Scientist: How does a small helical binder grip a surface where greasy leucines lie among charged lysines? The target is a MarR family transcriptional regulator from the Asgard group.

Target: MTRPLNEVMRQLENYTLSWHHWLIVLYLLKVGGSGTAGQILSILKKEGFSSHSIMQVLKRDLVELGEAIDVEGDIENPQDATVVTLTSDPRFQSFLKKHLKSVVASLKTRSSR

Starting 66-residue minibinder: SLSEGLLKLRNEIYDIVRIFRNAVLEKGKKGEISKEEYEKNIKWADELLEILKEFLEVIKEIKKQE

The predicted pose of the binder on its target:
Amino acid sequence: MTRPLNEVMRQLENYTLSWHHWLIVLYLLKVGGSGTAGQILSILKKEGFSSHSIMQVLKRDLVELGEAIDVEGDIENPQDATVVTLTSDPRFQSFLKKHLKSVVASLKTRSSR
Amino acid sequence: SLSEGLLKLRNEIYDIVRIFRNAVLEKGKKGEISKEEYEKNIKWADELLEILKEFLEVIKEIKKQE
């Protein structure tokens, strides 16, 4: 089932100031679209996000990313080996470009006030 | 601080886009991707890099206010 592009865009826009979500999406892009929850945790820990409850933080992040990603198995109980896949919708590149531009524009407005 | 957190994330995005762009260049040199795919991905990467230059300028403005 192809994920609707507008739902992917809405979820990423809802978390424009959440850098966890950006780091997860960008990591998956870097490694070719799929990675394990353990690999994602390692990246988040290396970037200084949480230490002792990081799997619970990751669970929340995966739920909030929703249809931007696919999670194999039980999303409510991710394990180190749980595979997370970035959606392969061809319009994803256009969404990321537009979303990043929107984040920058929002920050410009806040800083000029 | 906010500017420090934003700069760290901006630099992570920048580095990943550079890595992706370099991988596309190498595949293009080897003939492993079509010309159409090569041109699309280079253009996308270059557009993101331009947006990231703007991002950096906004971060500098936020830092001035801190």

Colleague: Every structure and every shift in binding here is computed, not measured. Each design is built from and compared with the best so far, the reference, and replacements are always in the binder.

Scientist: Take leucine in place of Ile13, which touches target Leu26, with threonine in place of Trp44, which rests on target Leu29, Gln93 and Leu96 and hydrogen-bonds to the Gln93 backbone. Before I order it, does this hurt binding?

Colleague: Yes, predicted binding suffers, and no reliable pose emerges. Losing the broad indole may be responsible, but the replacements aren't separated.

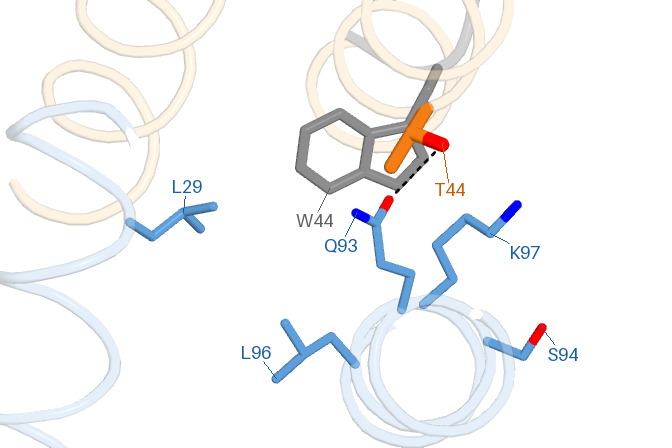
Threonine in place of Trp44, old side chain gray and new orange, with target residues including Leu29, Gln93 and Leu96 in blue. The close-ups each come from a single predicted structure, whose polar contacts are dashed; the description keeps to bonds found in a majority of the models.

Scientist: Is binding impaired by tryptophan in place of Val58, which lies against target Leu107 and Lys108?

Colleague: Yes, it's predicted to be impaired. The binder can't be placed with confidence; perhaps the ring is too bulky here.

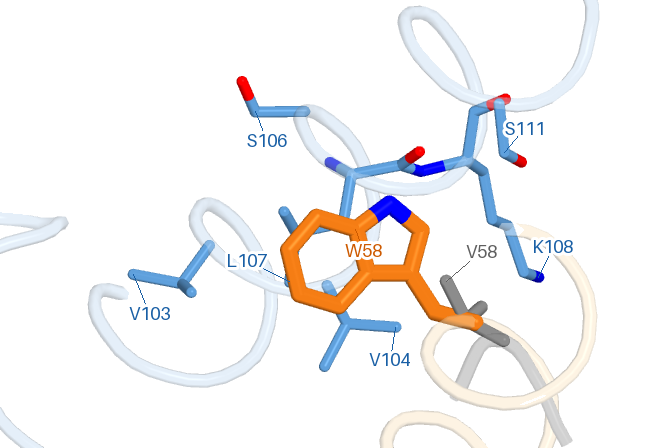
Tryptophan in place of Val58, overlaid on the earlier pose near target Leu107 and Lys108.

Scientist: Does aspartate in place of Asn41, which hydrogen-bonds to target Gln93, compromise recognition?

Colleague: Yes, modelled recognition is compromised, and the docking is uncertain. Aspartate keeps the shape but adds charge and loses the amide donor, which may break that bond.

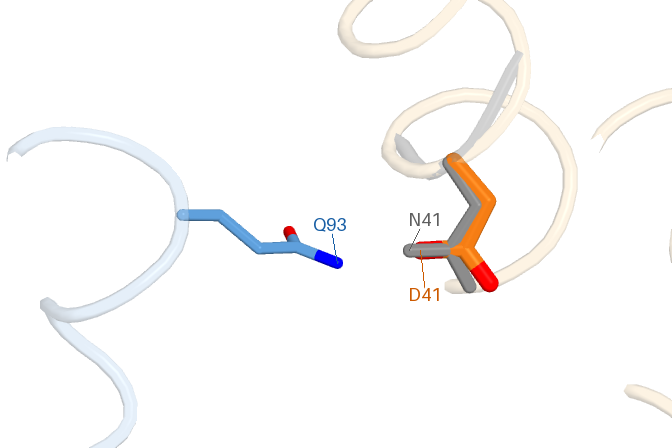
Aspartate in place of Asn41, overlaid on the earlier pose beside target Gln93.

Scientist: On the binder's first helix, Lys8 forms a salt bridge with target Glu47, and Ile16 touches target Leu26 and Lys30. Does arginine in place of Lys8, with alanine in place of Ile16, hurt binding?

Colleague: No, predicted binding improves greatly, and this becomes the reference. Arg8 has no stable partner, Ala16 meets target Leu29 and Lys30, and binder Glu12 gains a salt bridge to that lysine. The smaller alanine may let the helix settle better, though this pair alone can't assign credit.

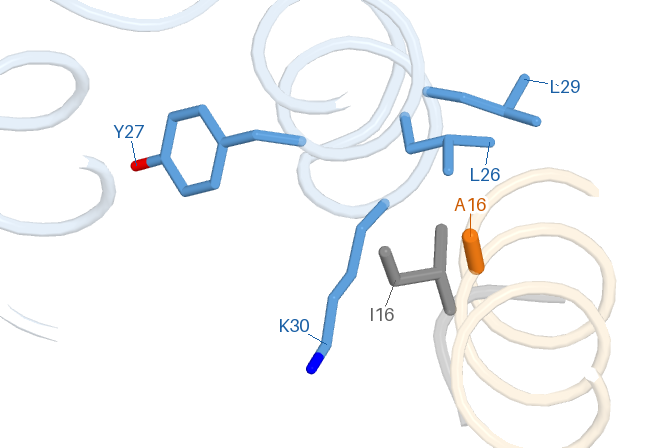
Alanine in place of Ile16, near target Leu26, Leu29 and Lys30.

Scientist: Is binding impaired by tyrosine in place of Asn41 with leucine in place of Trp44? Both originals hydrogen-bond to target Gln93.

Colleague: Yes, severely, in the prediction. Tyr41 touches target Ser88, Leu44 only rests against Gln93, and both hydrogen bonds vanish. Binder Leu52 and Phe55 also leave target Leu100, and new first-helix contacts apparently don't compensate.

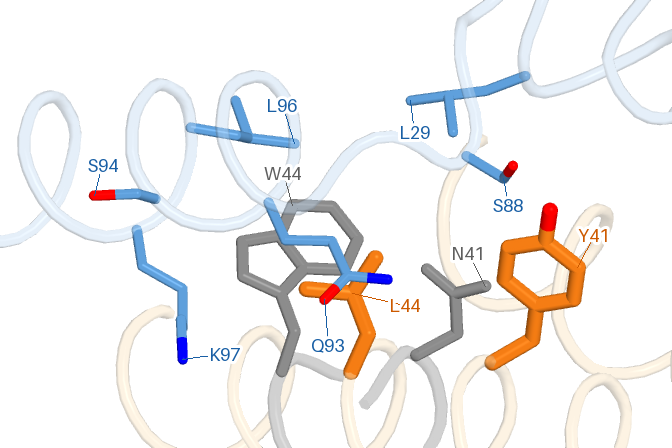
Leucine in place of Trp44 and tyrosine in place of Asn41, near target Leu29, Ser88 and Gln93.

Scientist: Binder Phe20 touches target Leu29, while binder Glu47 lies against target Lys97 in a salt bridge. Does tyrosine in place of Phe20, with alanine in place of Glu47, compromise recognition?

Colleague: Yes, predicted recognition is badly compromised, with no dependable pose. Either burying a hydroxyl or removing the charge pair could be costly.

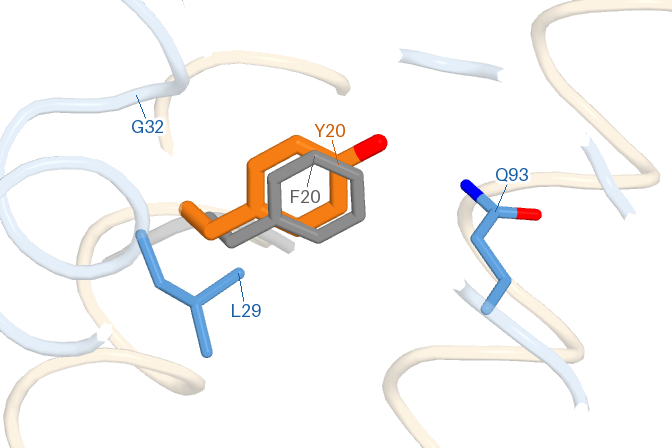
Tyrosine in place of Phe20, near target Leu29, Gly32 and Gln93.

Scientist: Before I order serine in place of Trp44, the ring spanning target Leu29, Gln93 and Leu96, tell me: does it hurt?

Colleague: Yes, computed binding suffers greatly, and the placement is unresolved. This single replacement suggests that the indole is an anchor, covering surface that serine can't reach.

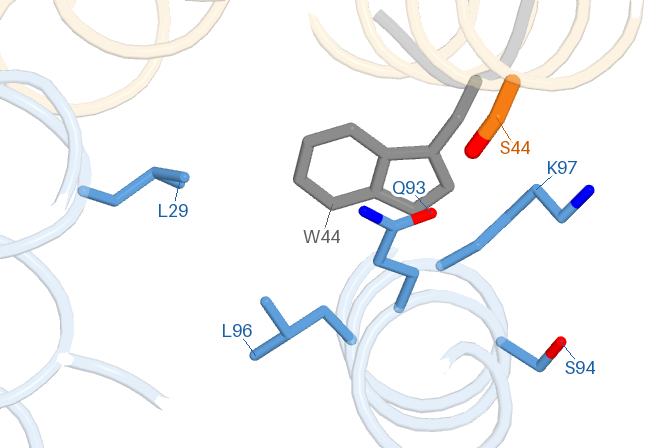
Serine in place of Trp44, near target Leu29, Gln93 and Leu96.

Scientist: Is binding impaired by aspartate in place of Glu47, the partner of target Lys97?

Colleague: No, it's predicted to be roughly preserved, and the reference stays. Asp47 keeps the salt bridge, so charge probably matters more than length here. Binder Glu12 loses its bridge to target Lys30 at little apparent cost.

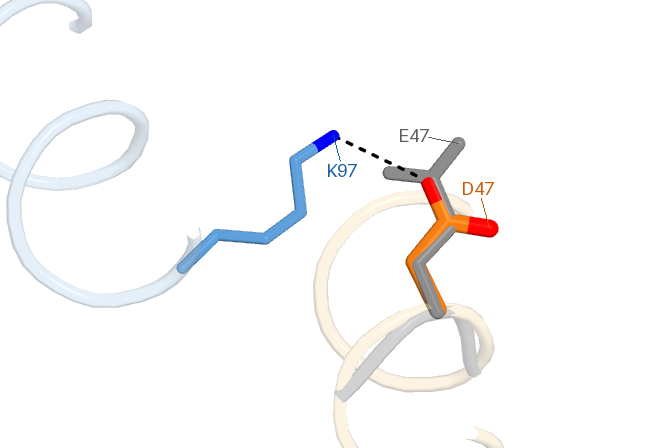
Aspartate in place of Glu47, beside target Lys97.

Scientist: Does tyrosine in place of Leu2, which only grazes target Arg110, compromise recognition?

Colleague: No, modelled recognition improves, so Tyr2 joins the reference. It merely brushes target Leu107, but binder Phe20, Ala23 and Ile51 gain contacts with target Gly33, Gly32 and Lys97, respectively. The benefit may be indirect.

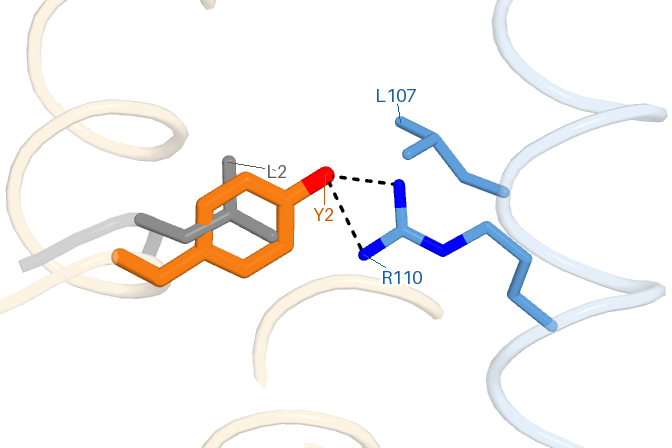
Tyrosine in place of Leu2, near target Leu107 and Arg110.

Scientist: Binder Glu54 touches target Val104 and pairs with target Lys108. Would methionine in place of Glu54 hurt binding?

Colleague: Yes, predicted binding drops sharply, leaving no trustworthy pose. Methionine offers packing but no charge, which suggests the salt bridge matters.

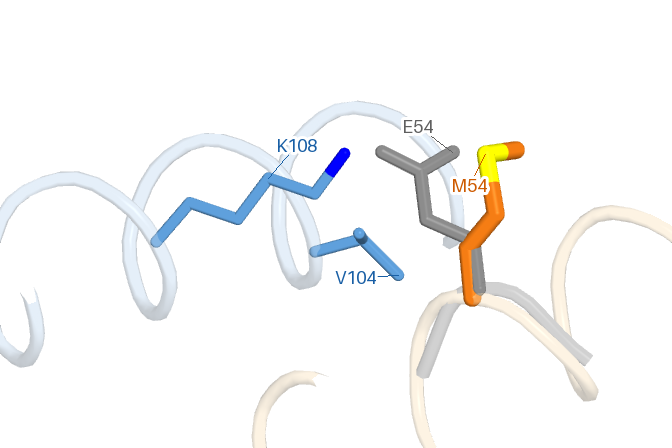
Methionine in place of Glu54, near target Val104 and Lys108.

Scientist: Is binding impaired by arginine in place of Lys27, which skims target Gly32?

Colleague: Yes, it's expected to weaken. Arg27 holds no lasting contact, and binder Phe20 and Ala23 lose the target's Gly32–Gly33 loop. The larger charged group may disturb that edge.

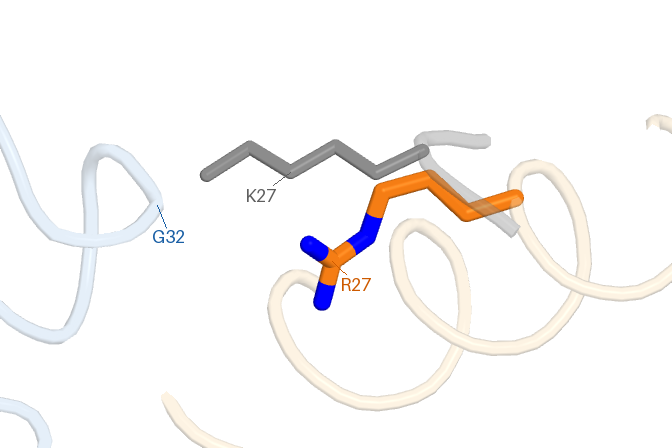
Arginine in place of Lys27, near target Gly32.

Scientist: Binder Ala16 now nestles among target Leu26, Leu29 and Lys30. Does isoleucine in place of Ala16 compromise recognition?

Colleague: Yes, computed recognition is heavily compromised. Ile16 keeps Leu29 and Lys30 but loses Leu26, and binder Phe20 and Ala23 come off the target loop. This isolates position 16, where a branched side chain probably props the helix away.

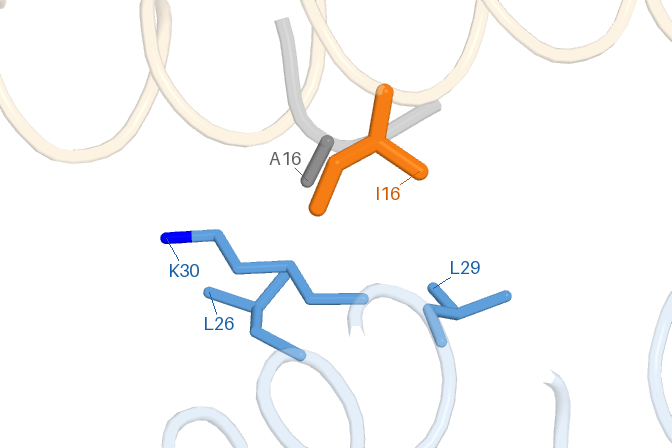
Isoleucine in place of Ala16, near target Leu26, Leu29 and Lys30.

Scientist: Binder Ile51 contacts target Lys97, Leu100 and Lys101. Before leucine in place of Ile51 goes on the order sheet, does it hurt?

Colleague: Yes, predicted binding suffers greatly. Leu51 retains Leu100 and Lys101 but loses Lys97. Branching may set the fit, though that loss hardly explains so large a drop.

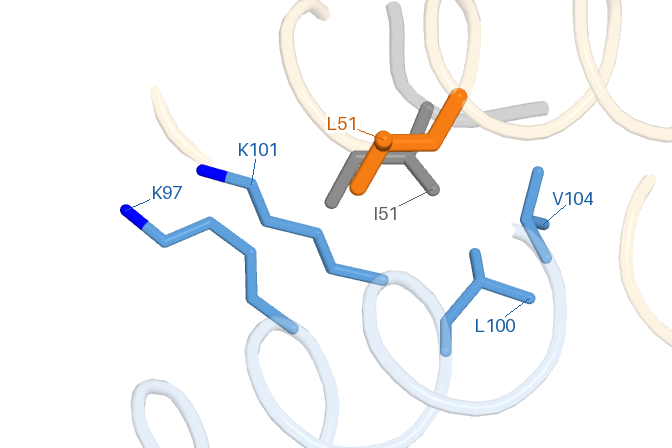
Leucine in place of Ile51, near target Lys97, Leu100 and Lys101.

Scientist: Is binding impaired by aspartate in place of both Asn41 and Glu47, the partners of target Gln93 and Lys97?

Colleague: Yes, the prediction is far worse, without a settled pose. Earlier, Asp47 alone was tolerated and Asp41 wasn't, so position 41 is the likelier cause.

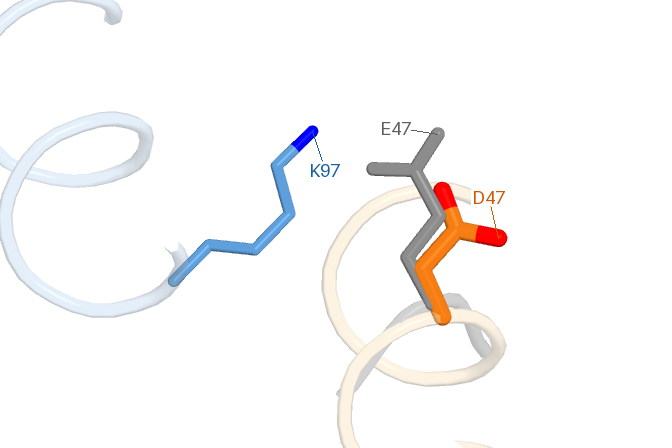
Aspartate in place of Glu47, overlaid on the earlier pose beside target Lys97.

Scientist: Does histidine in place of Glu47, with alanine in place of Glu54, compromise recognition? Those glutamates pair with target Lys97 and Lys108.

Colleague: Yes, modelled recognition falls steeply, and the binder's position is unclear. Neither newcomer is acidic, so both salt bridges are presumably lost.

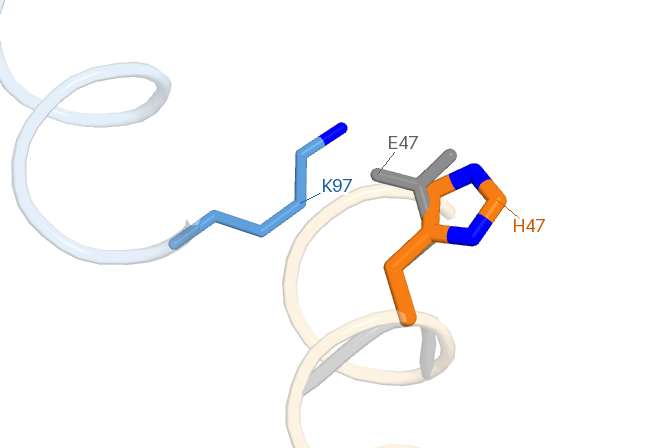
Histidine in place of Glu47, overlaid on the earlier pose beside target Lys97.

Scientist: Does glycine in place of Ile19, which leans on target Lys30, hurt binding?

Colleague: No, it's actually predicted to help, and Gly19 is kept. It only brushes target Leu29 and Lys30, while binder Leu9 gains target Trp19 and binder Ile13 gains target Leu26. Some loop contacts go, as does binder Lys40's hydrogen bond to the target's Ser88 backbone. Less bulk may let the first helix reseat, despite glycine's usual cost to helices.

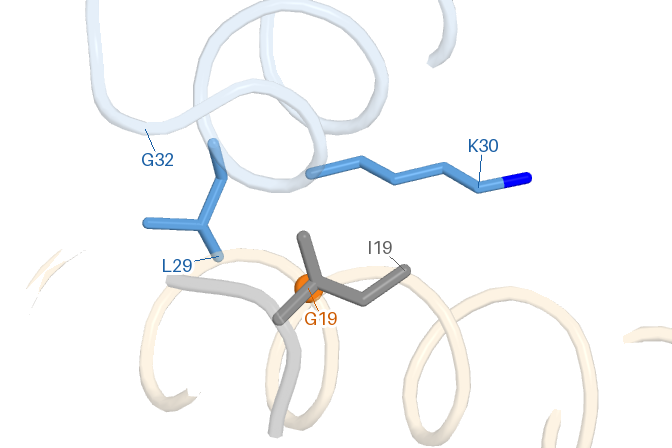
Glycine in place of Ile19, near target Leu29, Lys30 and Gly32.

Scientist: Which design is best overall?

Colleague: That one, carrying Tyr2, Arg8, Ala16 and Gly19. Its predicted binding is far better than the start's, with a confidently modelled interface in which Tyr2 hydrogen-bonds to target Arg110.

Final sequence: SYSEGLLRLRNEIYDAVRGFRNAVLEKGKKGEISKEEYEKNIKWADELLEILKEFLEVIKEIKKQE

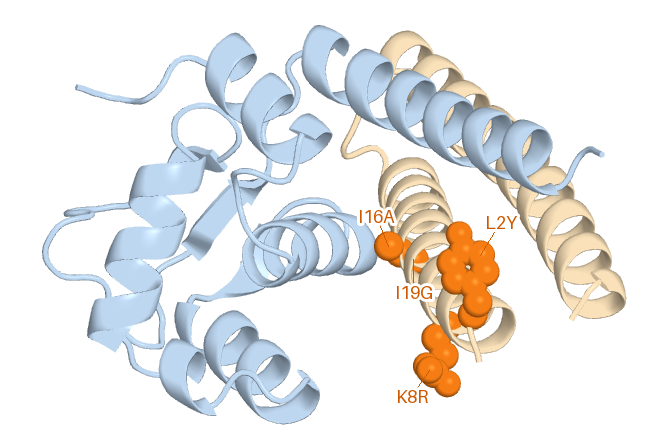
The final complex, target pale blue and binder pale orange, with side chains that differ from the start as orange spheres.

Scientist: So what does this target want from a binder?

Colleague: On the binder's second helix, the predictions favor a large aromatic at Trp44, a neutral amide at Asn41 facing target Gln93, and the branched shapes of Ile51 and Val58. Acids at binder positions 47 and 54 answer target Lys97 and Lys108, and either acid serves at 47. Binder Leu52 and Phe55 cover target Leu100, though neither is varied here.

On the first helix, they favor tyrosine at 2 and small residues at 16 and 19, opposite target Leu29 and Lys30; Arg8's own contribution is unknown. They argue against shrinking Trp44, charging position 41, removing the acids, or adding bulk at 16 or 58, and even against the seemingly mild leucine at 51 and arginine at 27.